# Substitutions in a minibinder against a BD-FAE-like domain-containing protein

The binder covered a mainly helical surface of a BD-FAE-like domain-containing protein from Alphaproteobacteria. Alanines and a proline offered small nonpolar faces there, interspersed with polar and charged side chains. The binder, an 86-residue miniprotein, met this surface chiefly with its fourth helix. All structures and effects described here came from computation, and none was measured experimentally.

Target sequence: MTELCEETWIAKGDVVADFDAAYDNRAAVADAAAFGPRWQADATAFRERCREEGRAEIGIPYGSGSRERYDLFRPASEARGLVVFIHGGYWKSQDVENFSHFAGGPLACGYAVALPEYTLCPETTIPNITREIGTCLDHVAERVSGPIRLSGHSAGGHLATRMLCTDAPIAESTAKRVDRVVSISGLHDLRPIMRTAMNDVLGLDLQTARAESPALLEPRPGAELVCVVGANELPELRRQNALLANVWCGFGLKTRAFEVSDRHHLDVIDGLCEADSALTRLLVV

Starting binder sequence: MTKEEKELEERMAKQFKEFLKDYPDDYLVKEEEVEKVVDTMYKIFKENGVDISKETLREMLAKAKNLNFLQAFYFLFFMRLHENRR

Structure prediction before any mutation:
């Protein structure tokens, strides 16, 4: 049984009756309480190992805000290129330091890996977070040569795919180097999220949701999009995954969409820790 | 994780939850409660045949912030697994 199941587009949608439940990813995970501290411990151990080897730069500023920083992990030899991993948390939570270990797979494959932090709602807005990520990408692009592979989990998948849009707030020279985006459990149409209680914190209105939904925007040509979601994730996350790959293939972009067998929202990214996992291979091969 | 490590996690988690059954799930570990967490984890590790000092547990716990009691348990457990694998 293959770990990745290629999606065949089927126009099926459940009628959403309870938008809060439809997007409550943590409620669908039986052992959710253990994941945060496990990530934190794994990330701490990973950073310590990388620092001992002289291969980690932590907290590199790309702007004046306290969260306008990124971490950069470098391979022992000259890097093959740059992988970026953008964390999730519905634009309102999470700290980059809890995700360092997800650099492990691409790093072992010879890629430099950058993990951005960004200002969170309600201290900022989603369009401003998009601009922050663009600034971060331009900054790190000057430090690492070669192709750029973007990735992100959940809200980070939104941010990664936003960077492939024609209106993305990145320099042309950076944009030309982005040859692949891997969105993991990504949010690609933000309009349903407006209808959740989370929006009290996010502050999306219809105009902003439309402007920040990759599914309603045009991609730059020439890159590849891969959309990945856990097979055990909520129906709306699976729908969001298939949605973007379906829409963007019509703009001349190579797109692929997969479900990962026996994965839920919190363990779908585990493969990024390993050099030879199917998920890491989607980024580096 | 090995099967053995997973069984240890489950056993110790149950013991830790019994120790703290009267605390709300979201009760944060404050500075005054660090030694309570360290003492509890030390006792539970020792009862399960795992050798680790209170000083090491204290140093590990200092590497994280804003943990509730259950999160502190998991954090220290996984930090110990990483130390054991060195």
């Amino acid at each position: 049984m293959t770990e990745l199941c290629e999606e065949t587009w089927i126009a099926k949608g459940d009628v959403v009756a309870d938008f809060d439940a439809a997007y409550d990813n943590r409620a669908a995970v039986a052992d959710a309480a253990a994941f945060g501290p496990r990530w934190q411990a794994d990330a701490t151990a990973f950073r310590e190992r990388c620092r001992e080897e002289g291969r980690a730069e932590i907290g590199i500023p790309y702007g004046s805000g306290s969260r306008e920083r990124y971490d950069l992990f470098r391979p022992a030899s000259e890097a093959r290129g740059l992988v970026v991993f953008i964390h999730g948390g519905y634009w309102k939570s999470q700290d980059v330091e809890n995700f360092s270990h997800f650099a492990g797979g691409p790093l072992a494959c010879g890629y430099a890996v950058a993990l951005p932090e960004y200002t969170l709602c309600p201290e900022t807005t989603i369009p401003n977070i998009t601009r922050e990520i663009g600034t971060c990408l331009d900054h790190v692009a000057e430090r690492v040569s070669g192709p750029i592979r973007l990735s992100g989990h959940s809200a980070g998948g939104h941010l990664a795919t936003r960077m492939l849009c024609t209106d993305a707030p990145i320099a042309e020279s950076t944009a030309k180097r982005v040859d692949r985006v891997v969105s993991i459990s990504g949010l690609h149409d933000l309009r349903p999220i407006m209808r959740t209680a989370m929006n009290d914190v996010l502050g999306l209105d219809l105009q902003t949701a439309r402007a920040e939904s990759p599914a309603l925007l045009e991609p730059r040509p020439g890159a590849e999009l891969v959309c990945v979601v856990g097979a055990n994730e909520l129906p709306e996350l699976r729908r969001q995954n298939a949605l973007l790959a379906n829409v963007w293939c019509g703009f001349g972009l190579k797109t692929r969409a997969f479900e990962v067998s026996d994965r839920h929202h919190l363990d779908v990214i585990d493969g990024l820790c390993e050099a030879d996992s199917a998920l890491t291979r989607l980024l580096v091969v | 994780m090995t099967k053995e490590e997973k069984e240890l996690e489950e056993r110790m988690a149950k013991q830790f939850k019994e120790f703290l059954k009267d605390y709300p799930d979201d009760y944060l570990v404050k500075e005054e409660e660090v030694e309570k967490v360290v003492d509890t984890m030390y006792k539970i590790f020792k009862e399960n045949g795992v050798d680790i000092s209170k000083e090491t547990l204290r140093e590990m716990l200092a590497k994280a912030k804003n943990l509730n009691f259950l999160q502190a348990f998991y954090f220290l457990f996984f930090m110990r697994l990483h130390e054991n694998r060195r």

In the starting model, binder residues Gln71, Tyr74, Phe75, Phe78, Met79 and His82 lay along the target from Ala34 to Ala45. His82 hydrogen-bonded to target Asp42, while Lys63, in the binder's third helix, rested against Thr44 and formed a salt bridge with Glu48. Each mutant was made from, and compared with, the best design up to that point, called the working design.

## R80M

Binder Arg80, in the fourth helix, made no persistent contact with the target. Variant R80M was predicted to be affinity-enhancing and became the working design. Met80 also stayed clear of the target, but binder Lys65 gained a backbone hydrogen bond to target Gln40 and a contact with Glu97. Methionine is uncharged and favors helices, so it may have helped indirectly by settling the binder's fold.

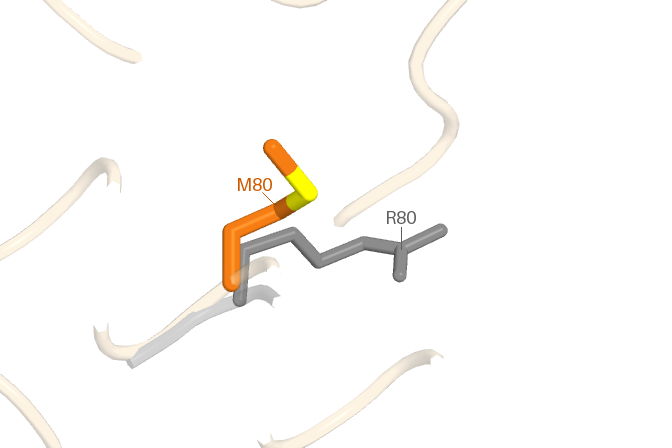
The R80M site, with the old side chain in gray and the new one in orange; target residues, blue in these close-ups, are too distant to appear here. In every panel, a dashed line is a polar contact in that particular model; the text counts only contacts that most of the models share.

## Y27G

Tyr27 sat in a binder loop and did not engage the target. With Y27G, the modelled hold of the binder on the target tightened, and the substitution was carried forward. Gly27 made no contact either, although binder Arg86 acquired a salt bridge with target Glu52. Glycine permits backbone angles that other residues resist and may have relaxed the loop, but the contacts did not establish a cause.

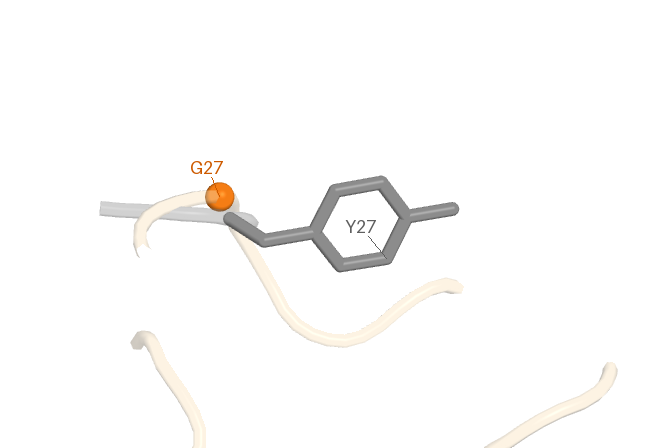
The Y27G site, with no target residue near enough to be shown.

## E83Y

Glu83, in the binder's fourth helix, had no regular partner on the target. The E83Y variant showed essentially unchanged predicted binding and was not retained. Tyr83 found no partner for its ring, and the salt bridge from binder Arg86 to target Glu52 disappeared. That bridge therefore seemed to contribute little.

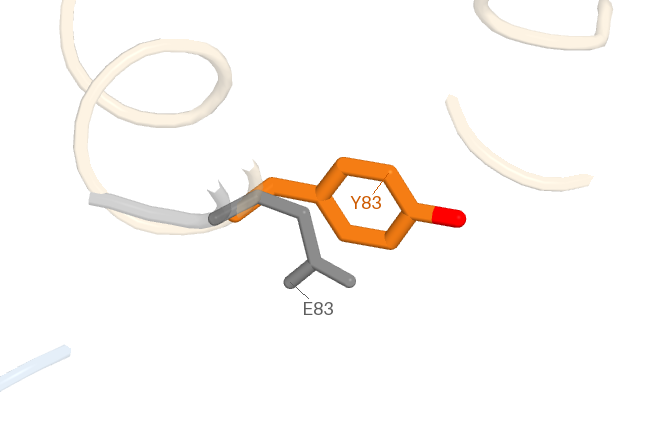
The E83Y site, which has no target residue in close range.

## F75V/R86K

Phe75, in the middle of the binder's fourth helix, lay against target Gln40 and Ala41, and the terminal Arg86 paired with Glu52. In the predictions, F75V/R86K appeared strongly detrimental to binding and was dropped. Val75 only grazed Pro37, Gln40 and Ala41, and Lys86 lost touch with the target, while binder His82 gained a contact with Ala41. Valine probably could not fill the space left by the ring, although this mutant did not separate the two substitutions.

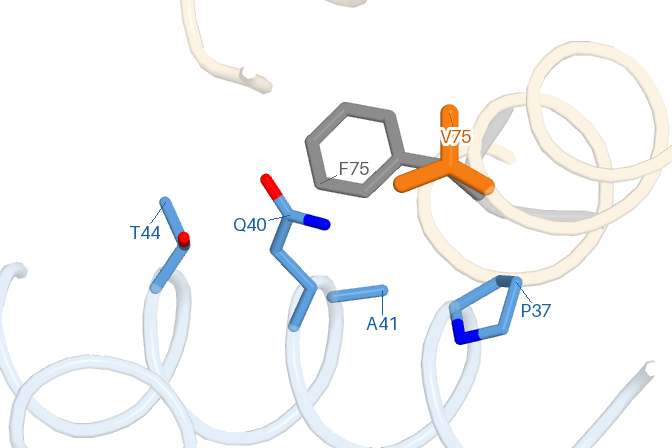
The F75V substitution beside target Pro37, Gln40, Ala41 and Thr44.

## K43E

Lys43, in the binder's second helix, lay outside the interface. Engineered into the working design, K43E was predicted to leave binding about as it was, and it was not adopted. Glu43 likewise stayed off the target, which probably explains why reversing the charge mattered so little.

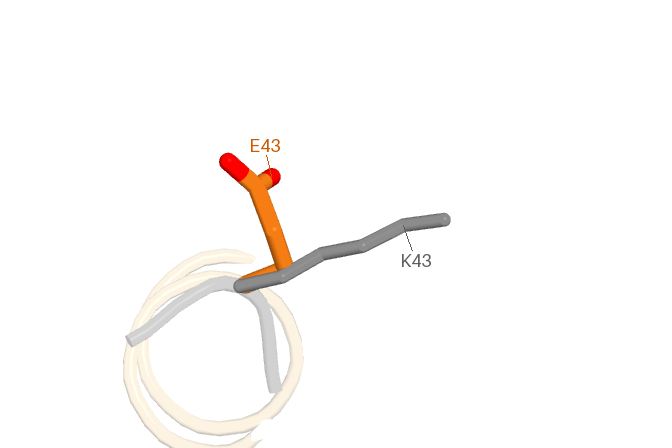
The K43E site, with no target residue in view.

## Y74L

Binder Tyr74, in the fourth helix, covered target Ala34 and Pro37. Benchmarked against the working design, the Y74L variant ranked lower for predicted binding and was set aside. Leu74 reached the same residues, so the identity of the partners did not explain the decline. A flat aromatic ring may fit against alanine and proline better than a branched aliphatic chain, and leucine also lacks tyrosine's hydroxyl group.

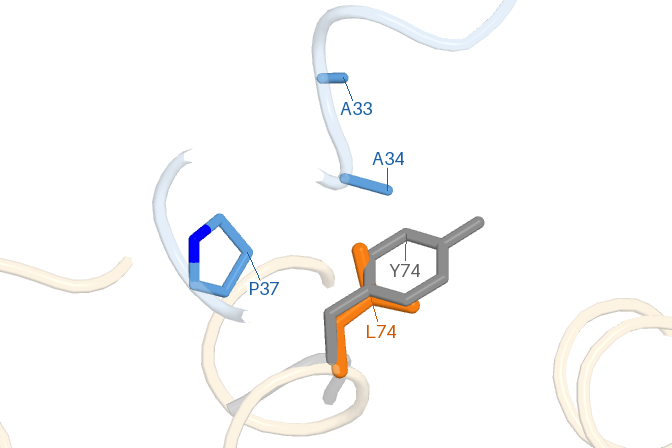
The Y74L substitution with target Ala33, Ala34 and Pro37.

## Q71I

Gln71, early in the binder's fourth helix, rested against target Pro37. Variant Q71I was computed to be sharply affinity-lowering and was discarded. Ile71 still met Pro37, but a salt bridge between binder Lys65 and target Glu97 was lost. Isoleucine branches close to the backbone and has no polar tip, and either feature may have disturbed this end of the interface.

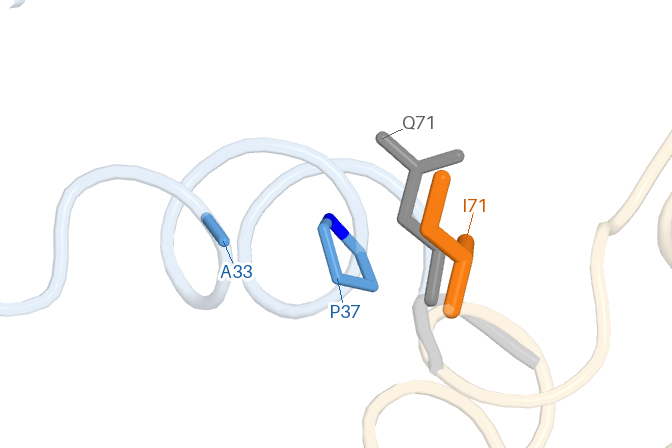
The Q71I substitution near target Ala33 and Pro37.

## A64S/F75L

Ala64, in the binder loop before the fourth helix, only brushed target Gln40, whereas Phe75 sat against Gln40 and Ala41. With A64S/F75L, the predicted hold on the target loosened, and neither substitution was kept.

Ser64 hydrogen-bonded to Gln40, and Leu75 touched Pro37 and Gln40 but not Ala41, which binder His82 now contacted. Binder Lys63 gained a backbone hydrogen bond to Gln40 but left Thr44. Lys65 lost both its backbone bond to Gln40 and its salt bridge with Glu97. The new hydrogen bonds apparently did not offset what was given up, though the decline could not be assigned to either substitution.

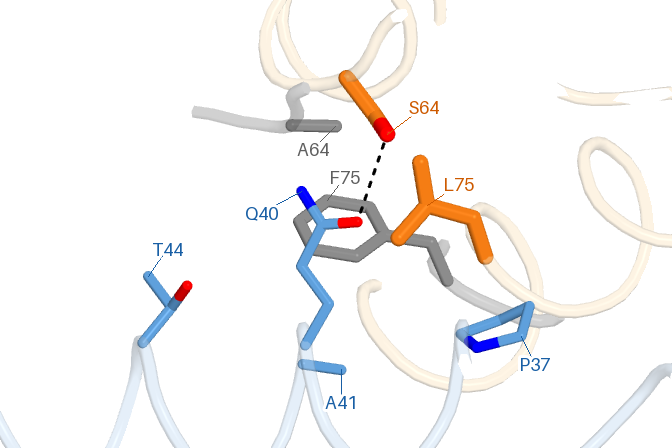
The F75L and A64S substitutions with target Pro37, Gln40, Ala41 and Thr44.

## F75I

This mutant altered only binder Phe75, the ring lying on target Gln40 and Ala41. The F75I variant showed greatly reduced predicted binding and was rejected. Ile75 contacted Pro37, Gln40 and Ala41, yet binder Lys63 came away from Thr44. Hydrophobicity alone evidently did not suffice. Together with the valine and leucine mutants, this suggested that the site favored the breadth and flatness of an aromatic ring.

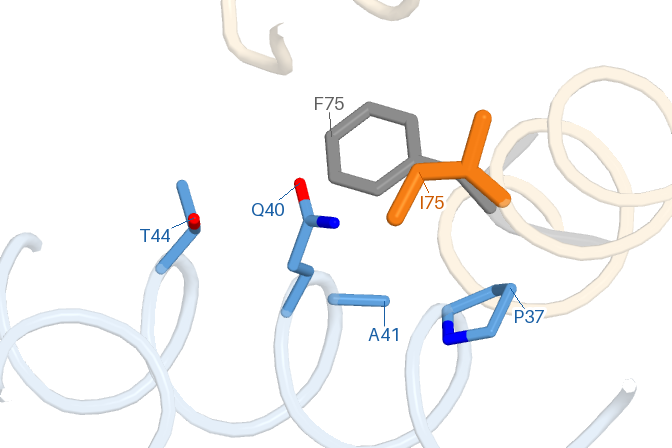
The F75I substitution facing target Pro37, Gln40, Ala41 and Thr44.

## M12V/E35D

Met12 and Glu35, in the binder's first and second helices respectively, had no lasting contact with the target. M12V/E35D appeared beneficial to predicted binding, and this mutant became the working design.

Neither new side chain engaged the target, but the interface changed elsewhere. Binder Lys17 formed a salt bridge with target Asp31, and Leu67 settled against Gln40. Binder Glu9 also approached Asp31, a potentially repulsive pairing, while the Met79 contact with Thr44 and the Arg86 bridge to Glu52 were lost. The shorter side chains may have adjusted how the binder's helices fitted together, bringing the first toward Asp31. Their individual contributions were not resolved.

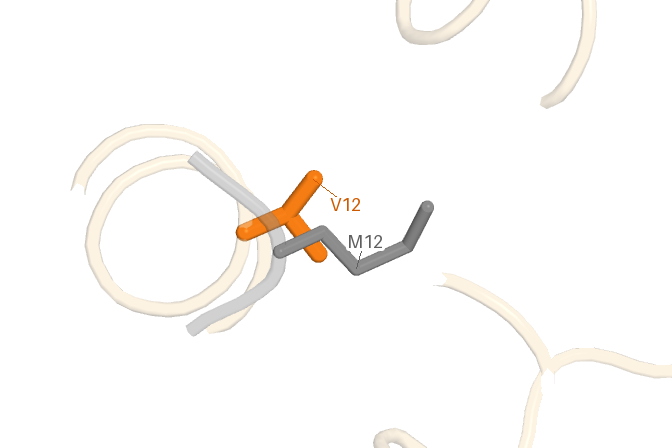
The M12V site, with no target residue close enough to be included.

## Q71E

Binder Gln71 still lay against target Pro37. Introduced into the working design, Q71E roughly preserved modelled binding and was not taken forward. Glu71 maintained the contact with Pro37. Glutamate closely matches glutamine in shape, so the contrast with isoleucine suggested that a slender, polar-tipped side chain mattered more here than its charge.

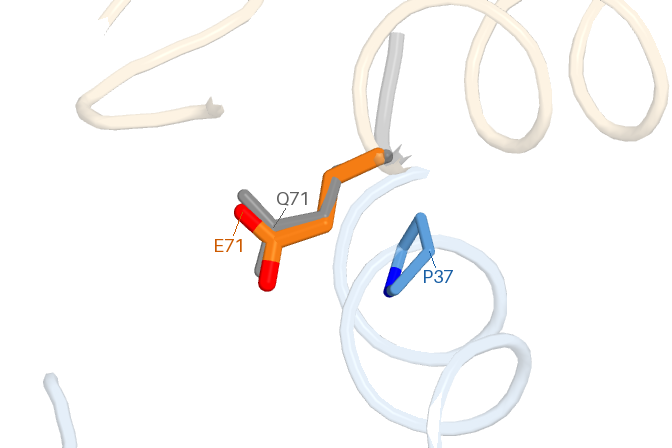
The Q71E substitution next to target Pro37.

## L67F

Leu67, in the binder loop leading into the fourth helix, leaned on target Gln40. Compared with the working design, the L67F variant ranked lower for computed binding and was not kept. Phe67 reached Pro37 as well as Gln40, but binder Lys63 no longer nestled against Glu48. The larger ring may have gained its local contact at the expense of the fit farther along the target helix.

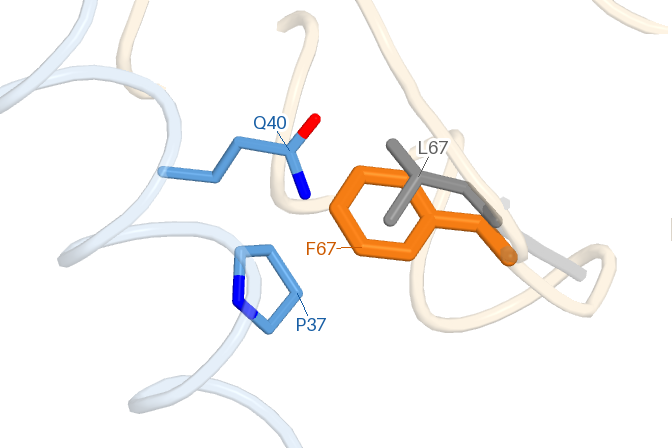
The L67F substitution with target Pro37 and Gln40.

## L70R

Leu70, in the binder's fourth helix, made only glancing contact with target Ala33. Variant L70R was predicted to be affinity-lowering, so leucine stayed. Arg70 was just as marginal against Ala33. Binder Leu67 lost Gln40, and a hydrogen bond from Tyr74 to target Asp31, present in the working design, disappeared, as did the close approach of Glu9 to Asp31. A long, charged side chain with no acidic partner may have unsettled its neighbors.

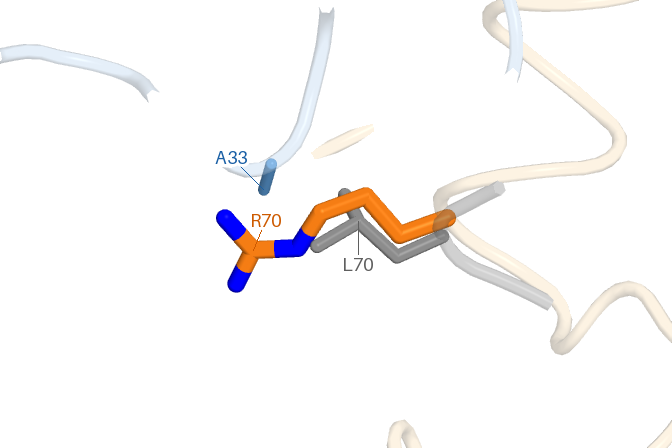
The L70R substitution near target Ala33.

## Q71F

Here an aromatic ring replaced binder Gln71, the neighbor of target Pro37. With Q71F, the binder's hold on the target was predicted to weaken, and glutamine was retained. Phe71 spread over Gly36, Pro37 and Gln40. However, binder Leu67 lost Gln40, Lys63 lost its packing against Glu48, and Tyr74 lost its hydrogen bond to Asp31. The ring probably crowded out existing interactions, consistent with a preference for a slim polar residue at this position.

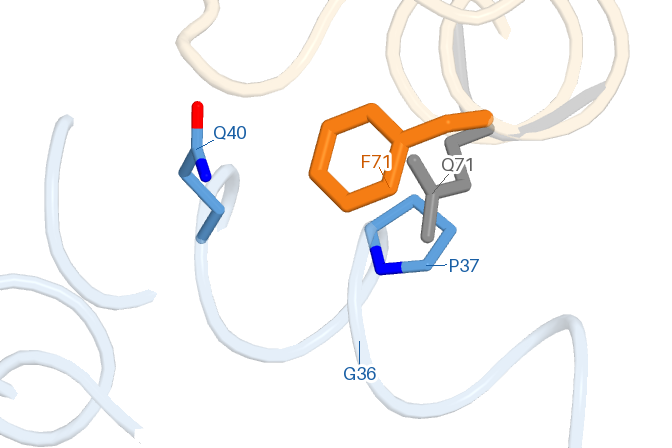
The Q71F substitution against target Gly36, Pro37 and Gln40.

## F78R

Binder Phe78, in the fourth helix, lay against target Arg38. The F78R variant showed far weaker predicted binding and was abandoned. The mutant could not be placed reliably on the target, so no new contacts could be assigned. An aromatic ring can pair favorably with an arginine side chain, whereas a second arginine probably introduced charge repulsion as well as removing that surface.

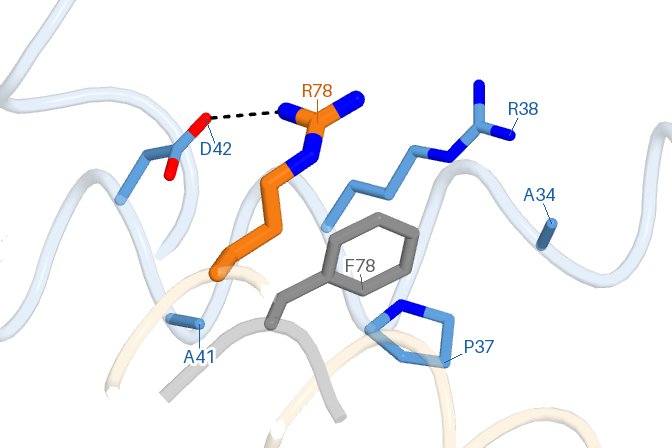
The F78R substitution among target Ala34, Pro37, Arg38, Ala41 and Asp42.

## L67F/M79S

Binder Leu67 contacted target Gln40 from its loop, and Met79 covered Ala41 from the fourth helix. L67F/M79S appeared severely detrimental to modelled binding and was not carried forward.

The binder moved on the target, with Phe67 against Gly36, Pro37 and Gln40, and Ser79 hydrogen-bonded to Asp42. Binder Lys63 lost its packing against Glu48, Tyr74 lost its bond to Asp31, and Glu9 drew away from Asp31. Because L67F alone had been less damaging, M79S probably added to the loss, at least in this combination. A small polar residue seemed a poor replacement for nonpolar cover over Ala41.

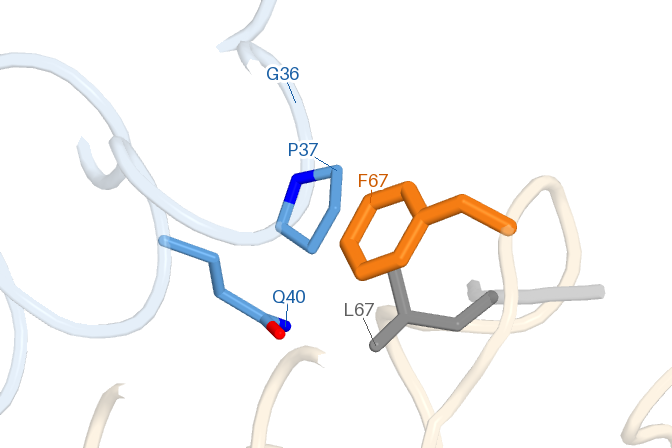
The L67F substitution in the double mutant, with target Gly36, Pro37 and Gln40.

## The final design and the preferences of the target

The best design combined R80M, Y27G and M12V/E35D. It ranked far above the starting binder for predicted binding, and its interface was modelled with confidence.

Final binder sequence: MTKEEKELEERVAKQFKEFLKDYPDDGLVKEEEVDKVVDTMYKIFKENGVDISKETLREMLAKAKNLNFLQAFYFLFFMMLHENRR

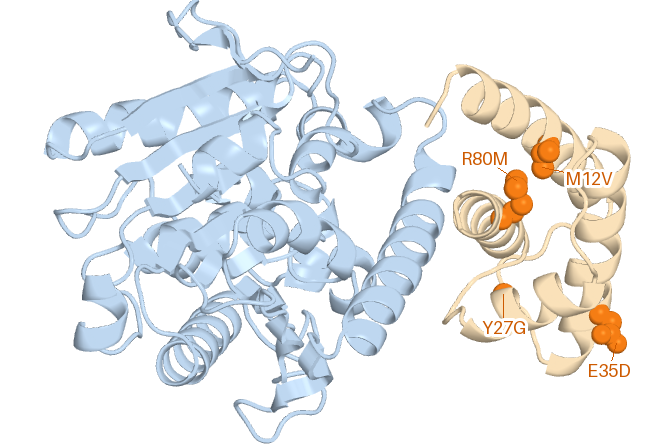
The final complex, with the target in pale blue, the binder in pale orange and the side chains that differ from the start as orange spheres.

All the retained substitutions lay outside the contact surface and presumably acted indirectly. No substitution at an interface position improved the prediction, even when it added contacts.

The predictions favored an aromatic core on the binder's fourth helix: Tyr74 over target Ala33, Ala34 and Pro37 with a hydrogen bond to Asp31, Phe75 over Gln40 and Ala41, and Phe78 against Arg38. Around it, they favored glutamine or glutamate at binder position 71, leucine at 67 and 70, and probably a long nonpolar residue such as methionine at 79. Binder His82 hydrogen-bonded to target Asp42, and Lys17, Lys63 and Lys65 paired with Asp31, Glu48 and Glu97 respectively, although these binder positions were never varied.

The changes to avoid, according to the predictions, were aliphatic replacements at binder positions 74 and 75, arginine at 70 or 78, phenylalanine at 67 or 71, and isoleucine at 71.